The target was a chorismate mutase from Tissierellia.

Target sequence: MIAIRGAITIENDTKEEVFKASKELIQEIVKRNSIDEKNIISIITTCTKDIRSAYPGPGIRDANIDVPILSMQEMDVEGALNLCIRFILHVDKDIVPKHVYLKKAVGLRPDYKEDN

Starting binder: SSMKEFFKRLFEFFGENGDEEMAQEFGQALAANMPEEFAELFFTDPEQFADEFEDMFENGELANYGIEVDLPG

Predicted starting complex, target first:
Amino acid sequence: MIAIRGAITIENDTKEEVFKASKELIQEIVKRNSIDEKNIISIITTCTKDIRSAYPGPGIRDANIDVPILSMQEMDVEGALNLCIRFILHVDKDIVPKHVYLKKAVGLRPDYKEDN
Amino acid sequence: SSMKEFFKRLFEFFGENGDEEMAQEFGQALAANMPEEFAELFFTDPEQFADEFEDMFENGELANYGIEVDLPG
Repeated sequence: MIAIRGAITIENDTKEEVFKASKELIQEIVKRNSIDEKNIISIITTCTKDIRSAYPGPGIRDANIDVPILSMQEMDVEGALNLCIRFILHVDKDIVPKHVYLKKAVGLRPDYKEDN
Repeated sequence: SSMKEFFKRLFEFFGENGDEEMAQEFGQALAANMPEEFAELFFTDPEQFADEFEDMFENGELANYGIEVDLPG
């Protein structure tokens, strides 16, 4: 069993943006890791405190991912990224995980140290 | 039940793989949403944590903490 992480940001705290961003994030995780619903044991989601309009679950369901989802609020840390939705997927497949960071969350990538 | 199995597998994953960053992230989210006593129970007695969490889920109490558990249909 492995963990796959993802994060995405939204611009405005609305149900529509939460659902759309959550769907986009789960679809990219599934695509980049070449997994499907049956490989996913569960998903943990967190949202920053400034996201109050909805939970991410409906966006994940709209992507046809029907697995257990636990959703909570992220710890409120001053200076942390705002309007951020994070996923942790527990996946029953022996692969090297490809974590996915979209929109303003790209700065959270741990392997991002390319010299240009 | 599915919640007990979910937390049992999550705890086994942390212990087996040693993913301290993920355990810290999850523990921080718990502490931000629940009384510290319950959040600490995840680490000190995960079996009791799972039992109490499932009871809160079944009684509809998790919403008081802003926590959603969405099980498949």

All structures and binding changes here were predicted by computer, and none was observed in an experiment.

The first trial was R9→L/D19→Q. Binder R9 had grazed target M1, and D19 had formed a salt bridge with target R5. With these substitutions, the binder was predicted to hold the target about as firmly, so the starting design remained the parent sequence. L9 brushed target H90 and Q19 brushed A3, which suggested that the lost salt bridge had been dispensable.

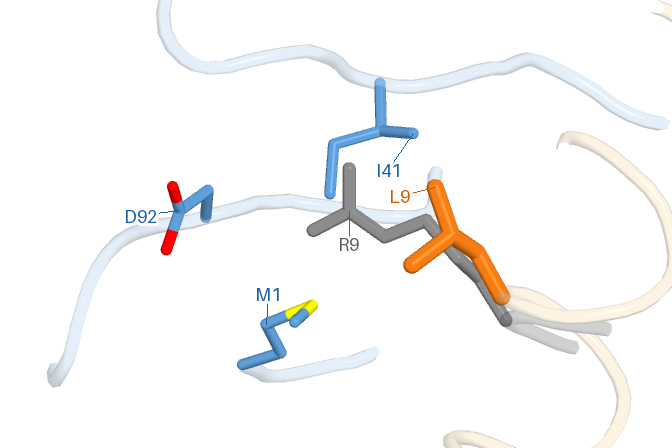
R9→L near target M1, I41 and D92, with the old side chain in gray, the new one in orange and target residues in blue. Each close-up shows one of several predicted models, with close polar atoms joined by dashes; some don't hold up in repeat predictions, and the text doesn't count them.

Next came D19→F/I67→W, replacing that same aspartate and a loop isoleucine that rested against target M72. Predicted affinity fell steeply relative to the parent sequence. The complex could not be modelled reliably, so there were no contacts to explain the drop, though either large ring might have been hard to accommodate.

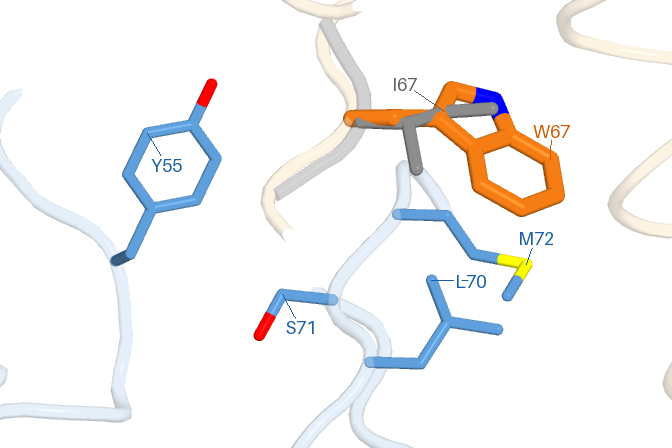
I67→W with target Y55, L70, S71 and M72.

R9→W/V69→Q changed two lightly engaged binder residues, R9 by target M1 and V69 by target I69 and L70. In short, the prediction was much worse. Again no dependable binding arrangement emerged. Leucine had been tolerated at position 9, so the bulk of tryptophan or the polarity of glutamine in the binder's strand may have been responsible.

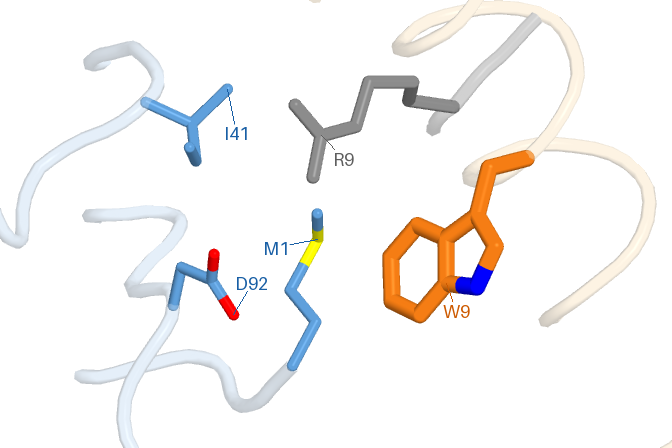
R9→W beside target M1, I41 and D92.

In M22→R/V69→A, the methionine had lain against target A3, while the valine had only skimmed target I69 and L70. The pair appeared to make the binder less potent in the model. A69 kept the same faint contacts, but R22 sat against target R5. Repulsion between the two positive charges was a likely cause, although the smaller strand residue could also have contributed.

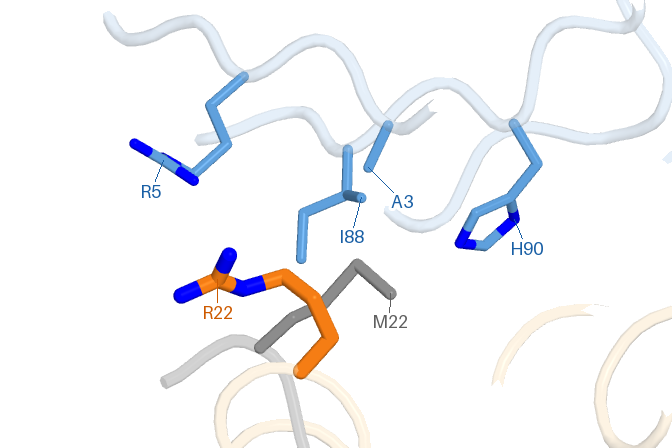
M22→R among target A3, R5, I88 and H90.

F7→V/F13→V shrank two phenylalanines in the binder's first helix. F7 had no consistent target contact, whereas F13 covered target M1, I2 and A3. Afterward, the binder was expected to bind about as strongly as before, and the parent sequence was kept. V13 touched target M1 and H90, V7 stayed uninvolved, and binder L71 picked up target P68. A smaller hydrophobic residue seemed adequate at position 13, at least in this combination.

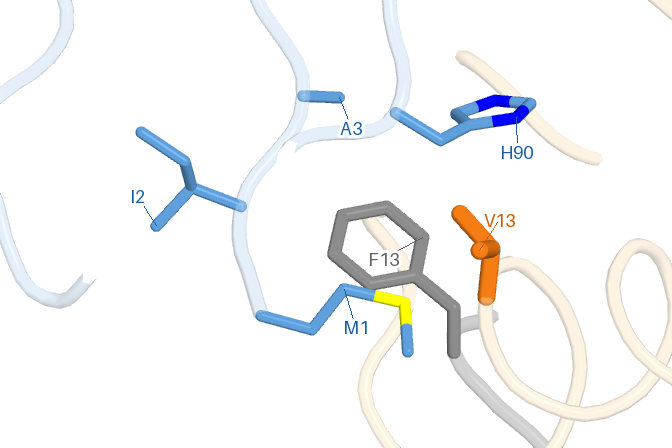
F13→V with target M1, I2, A3 and H90.

The next trial was N33→W/E68→F. Binder N33 had contacted target M72 and Q73, hydrogen bonding to the Q73 backbone. E68 had leaned on target Y55 and paired its backbone with S71. The substitutions were predicted to impair binding severely. No trustworthy structure resulted, so I could only guess that tryptophan failed to replace the asparagine's hydrogen bond, or that the rings crowded the interface.

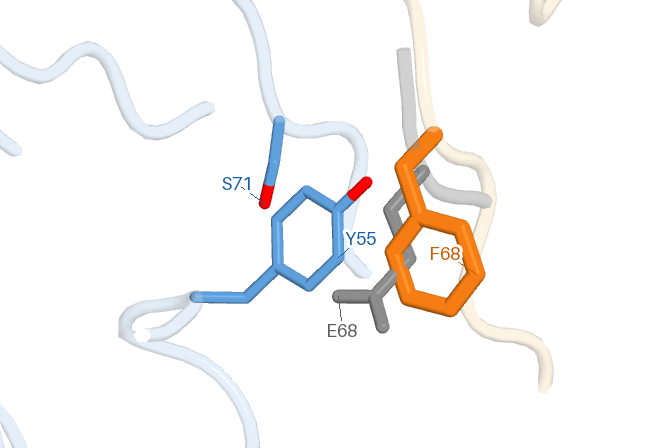
E68→F next to target Y55 and S71.

E25→Y/G73→S replaced a glutamate in the binder's second helix, salt bridged to target R5, and the terminal glycine, which just reached target D66. With this pair, the modelled binder held the target more firmly, and it became the parent sequence. Y25 hydrogen bonded to target T46 and E74 and nestled against them, R86 and I88. S73 hydrogen bonded to D66 through both backbone and side chain. Tyrosine plausibly suited this mixed patch by offering a ring for the nonpolar surfaces and a hydroxyl for the polar groups, though the serine may have shared the credit.

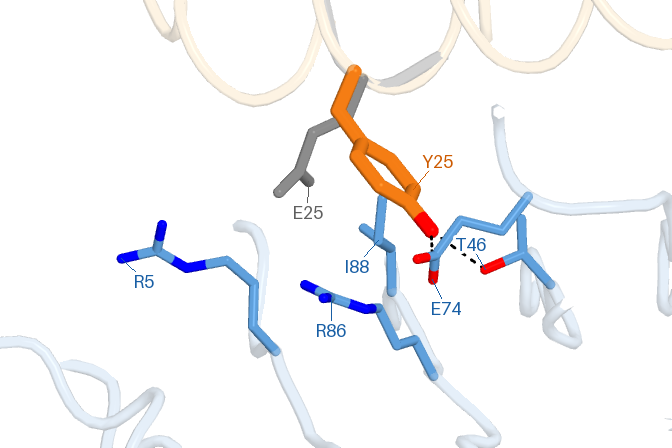
E25→Y with target R5, T46, E74, R86 and I88.

Y25→E/I67→M removed that tyrosine from target T46, E74, R86 and I88, and changed an isoleucine now only loosely touching target Y55 and L70 through M72. Computed affinity decreased against the parent sequence. E25 regained the bridge to R5, and M67 met target M72 and made a backbone hydrogen bond to Y55. Meanwhile, binder F53 left target L70, and binder G66 and S73 lost their backbone hydrogen bonds to Y55 and D66. The salt bridge was probably a poor exchange for the tyrosine's contacts.

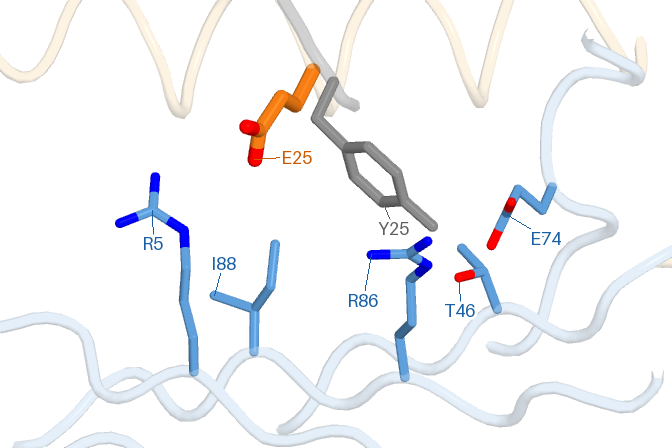
Y25→E with target R5, T46, E74, R86 and I88.

F6→M/Y25→K replaced the same tyrosine along with binder F6, which sat against target S42 and P68. If I had to sum up the prediction in a word, it would be worse. M6 kept only S42, and K25 gave up the tyrosine's interactions while bringing a positive charge near target R86. Both lost packing and repulsion could have played a part.

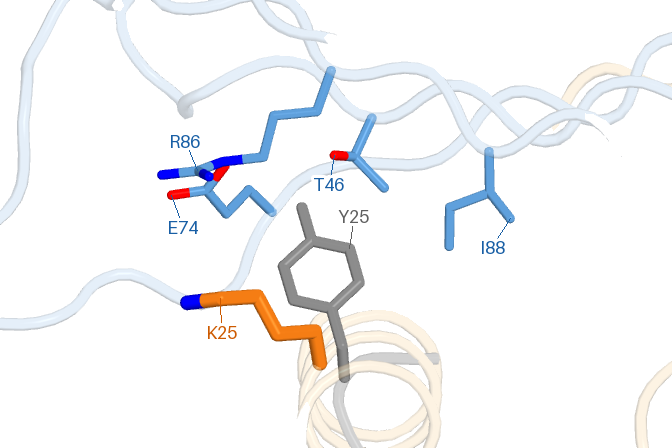
Y25→K near target T46, E74, R86 and I88.

F26→R/L30→M altered the hydrophobic face of the binder's second helix, where F26 contacted target I44, L70 and M72, and L30 contacted M72. The model suggested a far less potent binder than the parent sequence. M30 still reached M72, but R26 traded the hydrophobic contacts for a hydrogen bond to target H90, and binder F13 lost target I2. A charged side chain was probably ill suited to such a greasy patch.

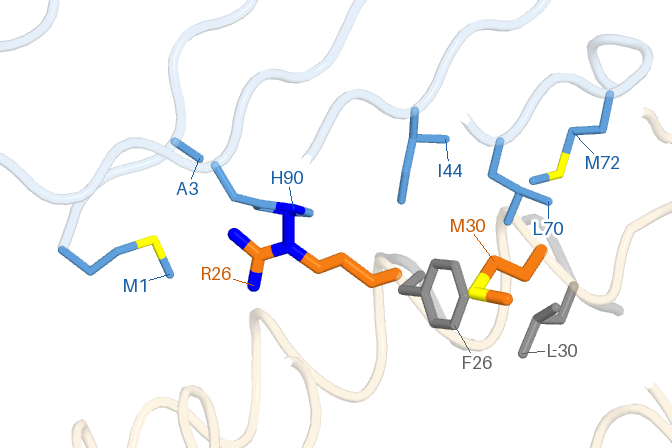
F26→R/L30→M, with the old binder overlaid on the new pose, near target I44, L70, M72 and H90.

F26→L/I67→M again changed the phenylalanine on target I44, L70 and M72, together with the loosely engaged loop isoleucine. Following these substitutions, the binder was predicted to bind more strongly, and both entered the parent sequence. L26 retained I44 and M72, and M67 settled against M72 as well. Unlike arginine, leucine kept the patch nonpolar, and flexible methionine may have fitted well beside it. M67 had also appeared in a weaker design alongside Y25→E, so its own contribution stayed uncertain.

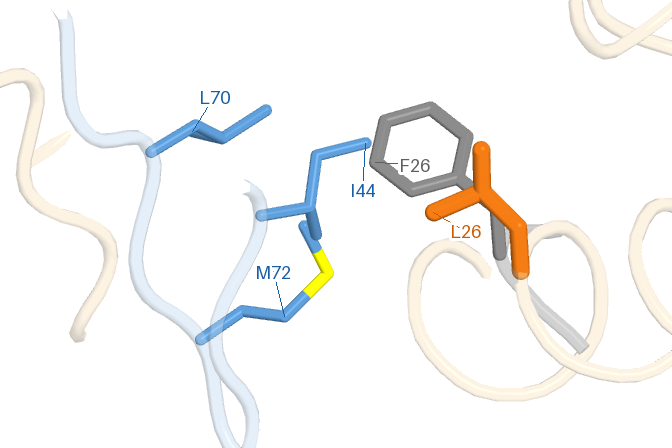
F26→L with target I44, L70 and M72.

Then came M22→D/E36→P. Binder M22 by now touched target A3, R5 and I88, while E36, in the third helix, had no lasting target contact. The pair improved predicted binding and was carried into the parent sequence. D22 formed a salt bridge with R5, which fitted the earlier decline with arginine here and pointed to a preference for negative charge. P36 stayed off the interface, so any effect it had was presumably on the binder's own fold.

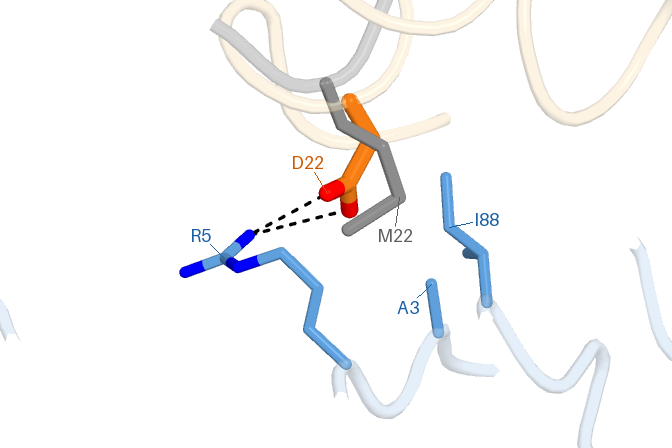
M22→D beside target A3, R5 and I88.

F13→A/Y25→E took away two binder rings, F13 from target M1, I2 and H90, and Y25 from target T46, E74, R86 and I88. The modelled binder held the target far less firmly. A13 retained only M1, E25 merely grazed R5 and I88, and binder F14 came away from target A3, I44 and I88. Since valine had been tolerated at position 13, I suspected the missing tyrosine, though alanine may also have been too small to support the neighboring packing.

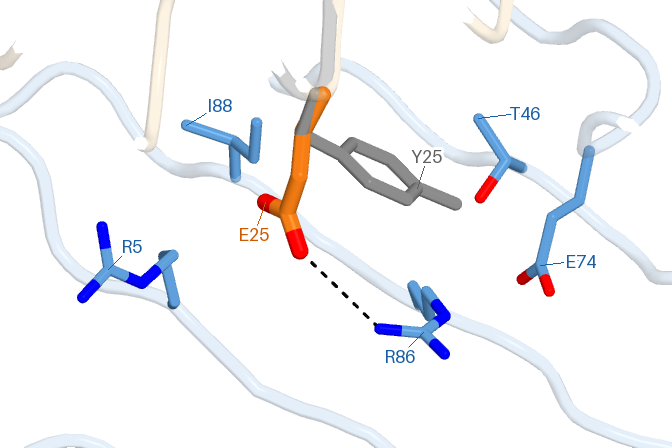
Y25→E shown against target R5, T46, E74, R86 and I88.

E68→L/P72→T changed the binder's strand and tail. E68 had contacted target Y55 and paired with the S71 backbone, and P72 had lain along target D66, V67 and P68. Predicted affinity dropped below that of the parent sequence. Both new residues kept those contacts, so the local picture did not explain the result. Binder E21 did lose a salt bridge to target R5, and giving up proline may have loosened the tail.

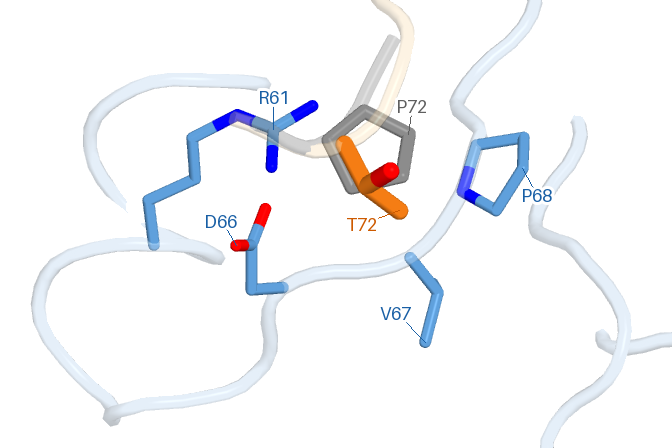
P72→T near target R61, D66, V67 and P68.

In F6→M/A29→L, the phenylalanine had rested on target S42 and P68, and the small alanine on target M72. The computed verdict was much worse. M6 kept both partners, and L29 reached target T46, M72, E74 and M75. Binder L10 and D22 gained contact with target H90, and Y25 with M75, but F14 lost target A3, I44 and I88. The larger leucine may have shifted the helices at the expense of that packing.

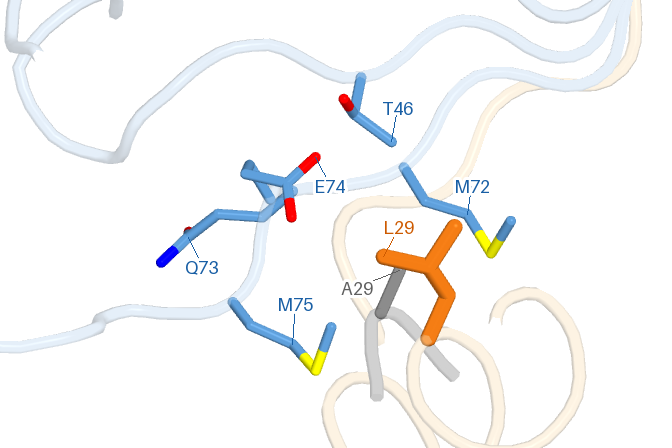
A29→L among target T46, M72, Q73, E74 and M75.

F6→M/A32→N paired the same substitution by target S42 and P68 with one at a binder alanine touching target M75. This was predicted to leave the binder far less potent. M6 held its contacts, and N32 kept M75 while hydrogen bonding to the target Q73 backbone. Binder N17 bonded to the target M1 backbone, and L10 and D22 again engaged H90, yet F14 again lost A3, I44 and I88. The repeated shift cast suspicion on the shared F6→M, although it was never tested alone and enlarging either alanine could have done similar harm.

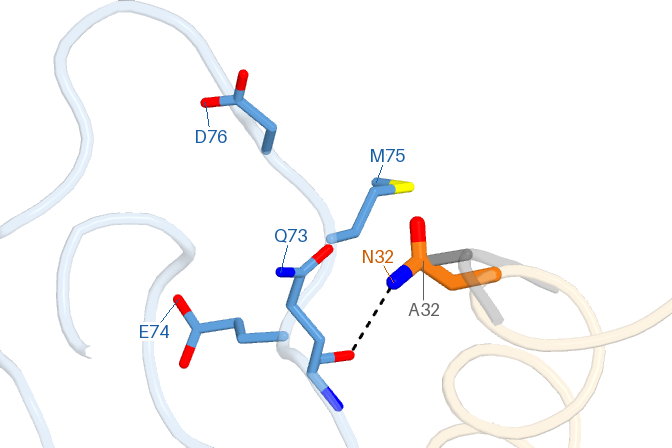
A32→N with target Q73, E74, M75 and D76.

The best design overall carried M22→D/E25→Y/F26→L/E36→P/I67→M/G73→S. It was predicted to bind far better than the starting binder, with a confidently modelled interface.

Final binder: SSMKEFFKRLFEFFGENGDEEDAQYLGQALAANMPPEFAELFFTDPEQFADEFEDMFENGELANYGMEVDLPS

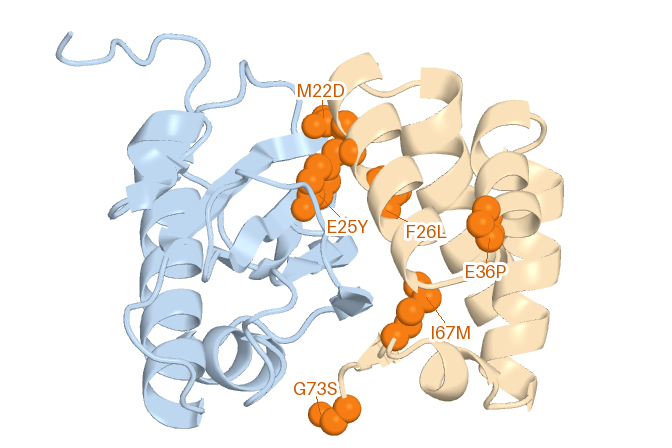
The whole final complex, with the target in pale blue, the binder in pale orange and side chains that differ from the start as orange spheres.

For this target, the predictions favored hydrophobic coverage with a few well-placed polar groups. Binder L26, A29, L30 and M67 gathered around target M72, while F14 covered target A3, I44, I88 and H90, and F6 met S42 and P68. The best-supported polar choices were tyrosine at binder position 25, hydrogen bonding to target T46 and E74, and an acid at position 22, facing target R5 alongside E21. The favored designs also kept binder N33 bonded to the target Q73 backbone, E68 and D70 paired with the target strand at S71 and I69, D70 bridged to R61, and P72 against target residues 66 to 68.

The predictions argued against positive charge at binder positions 22, 25 and 26, glutamate in place of Y25, and pairs that put large rings at 9, 19, 33, 67 or 68. They also favored keeping F6 and the small alanines at 29 and 32, since added contacts did not make up for changes that dislodged F14. All substitutions were tested in pairs, so these single-position preferences remained inferences.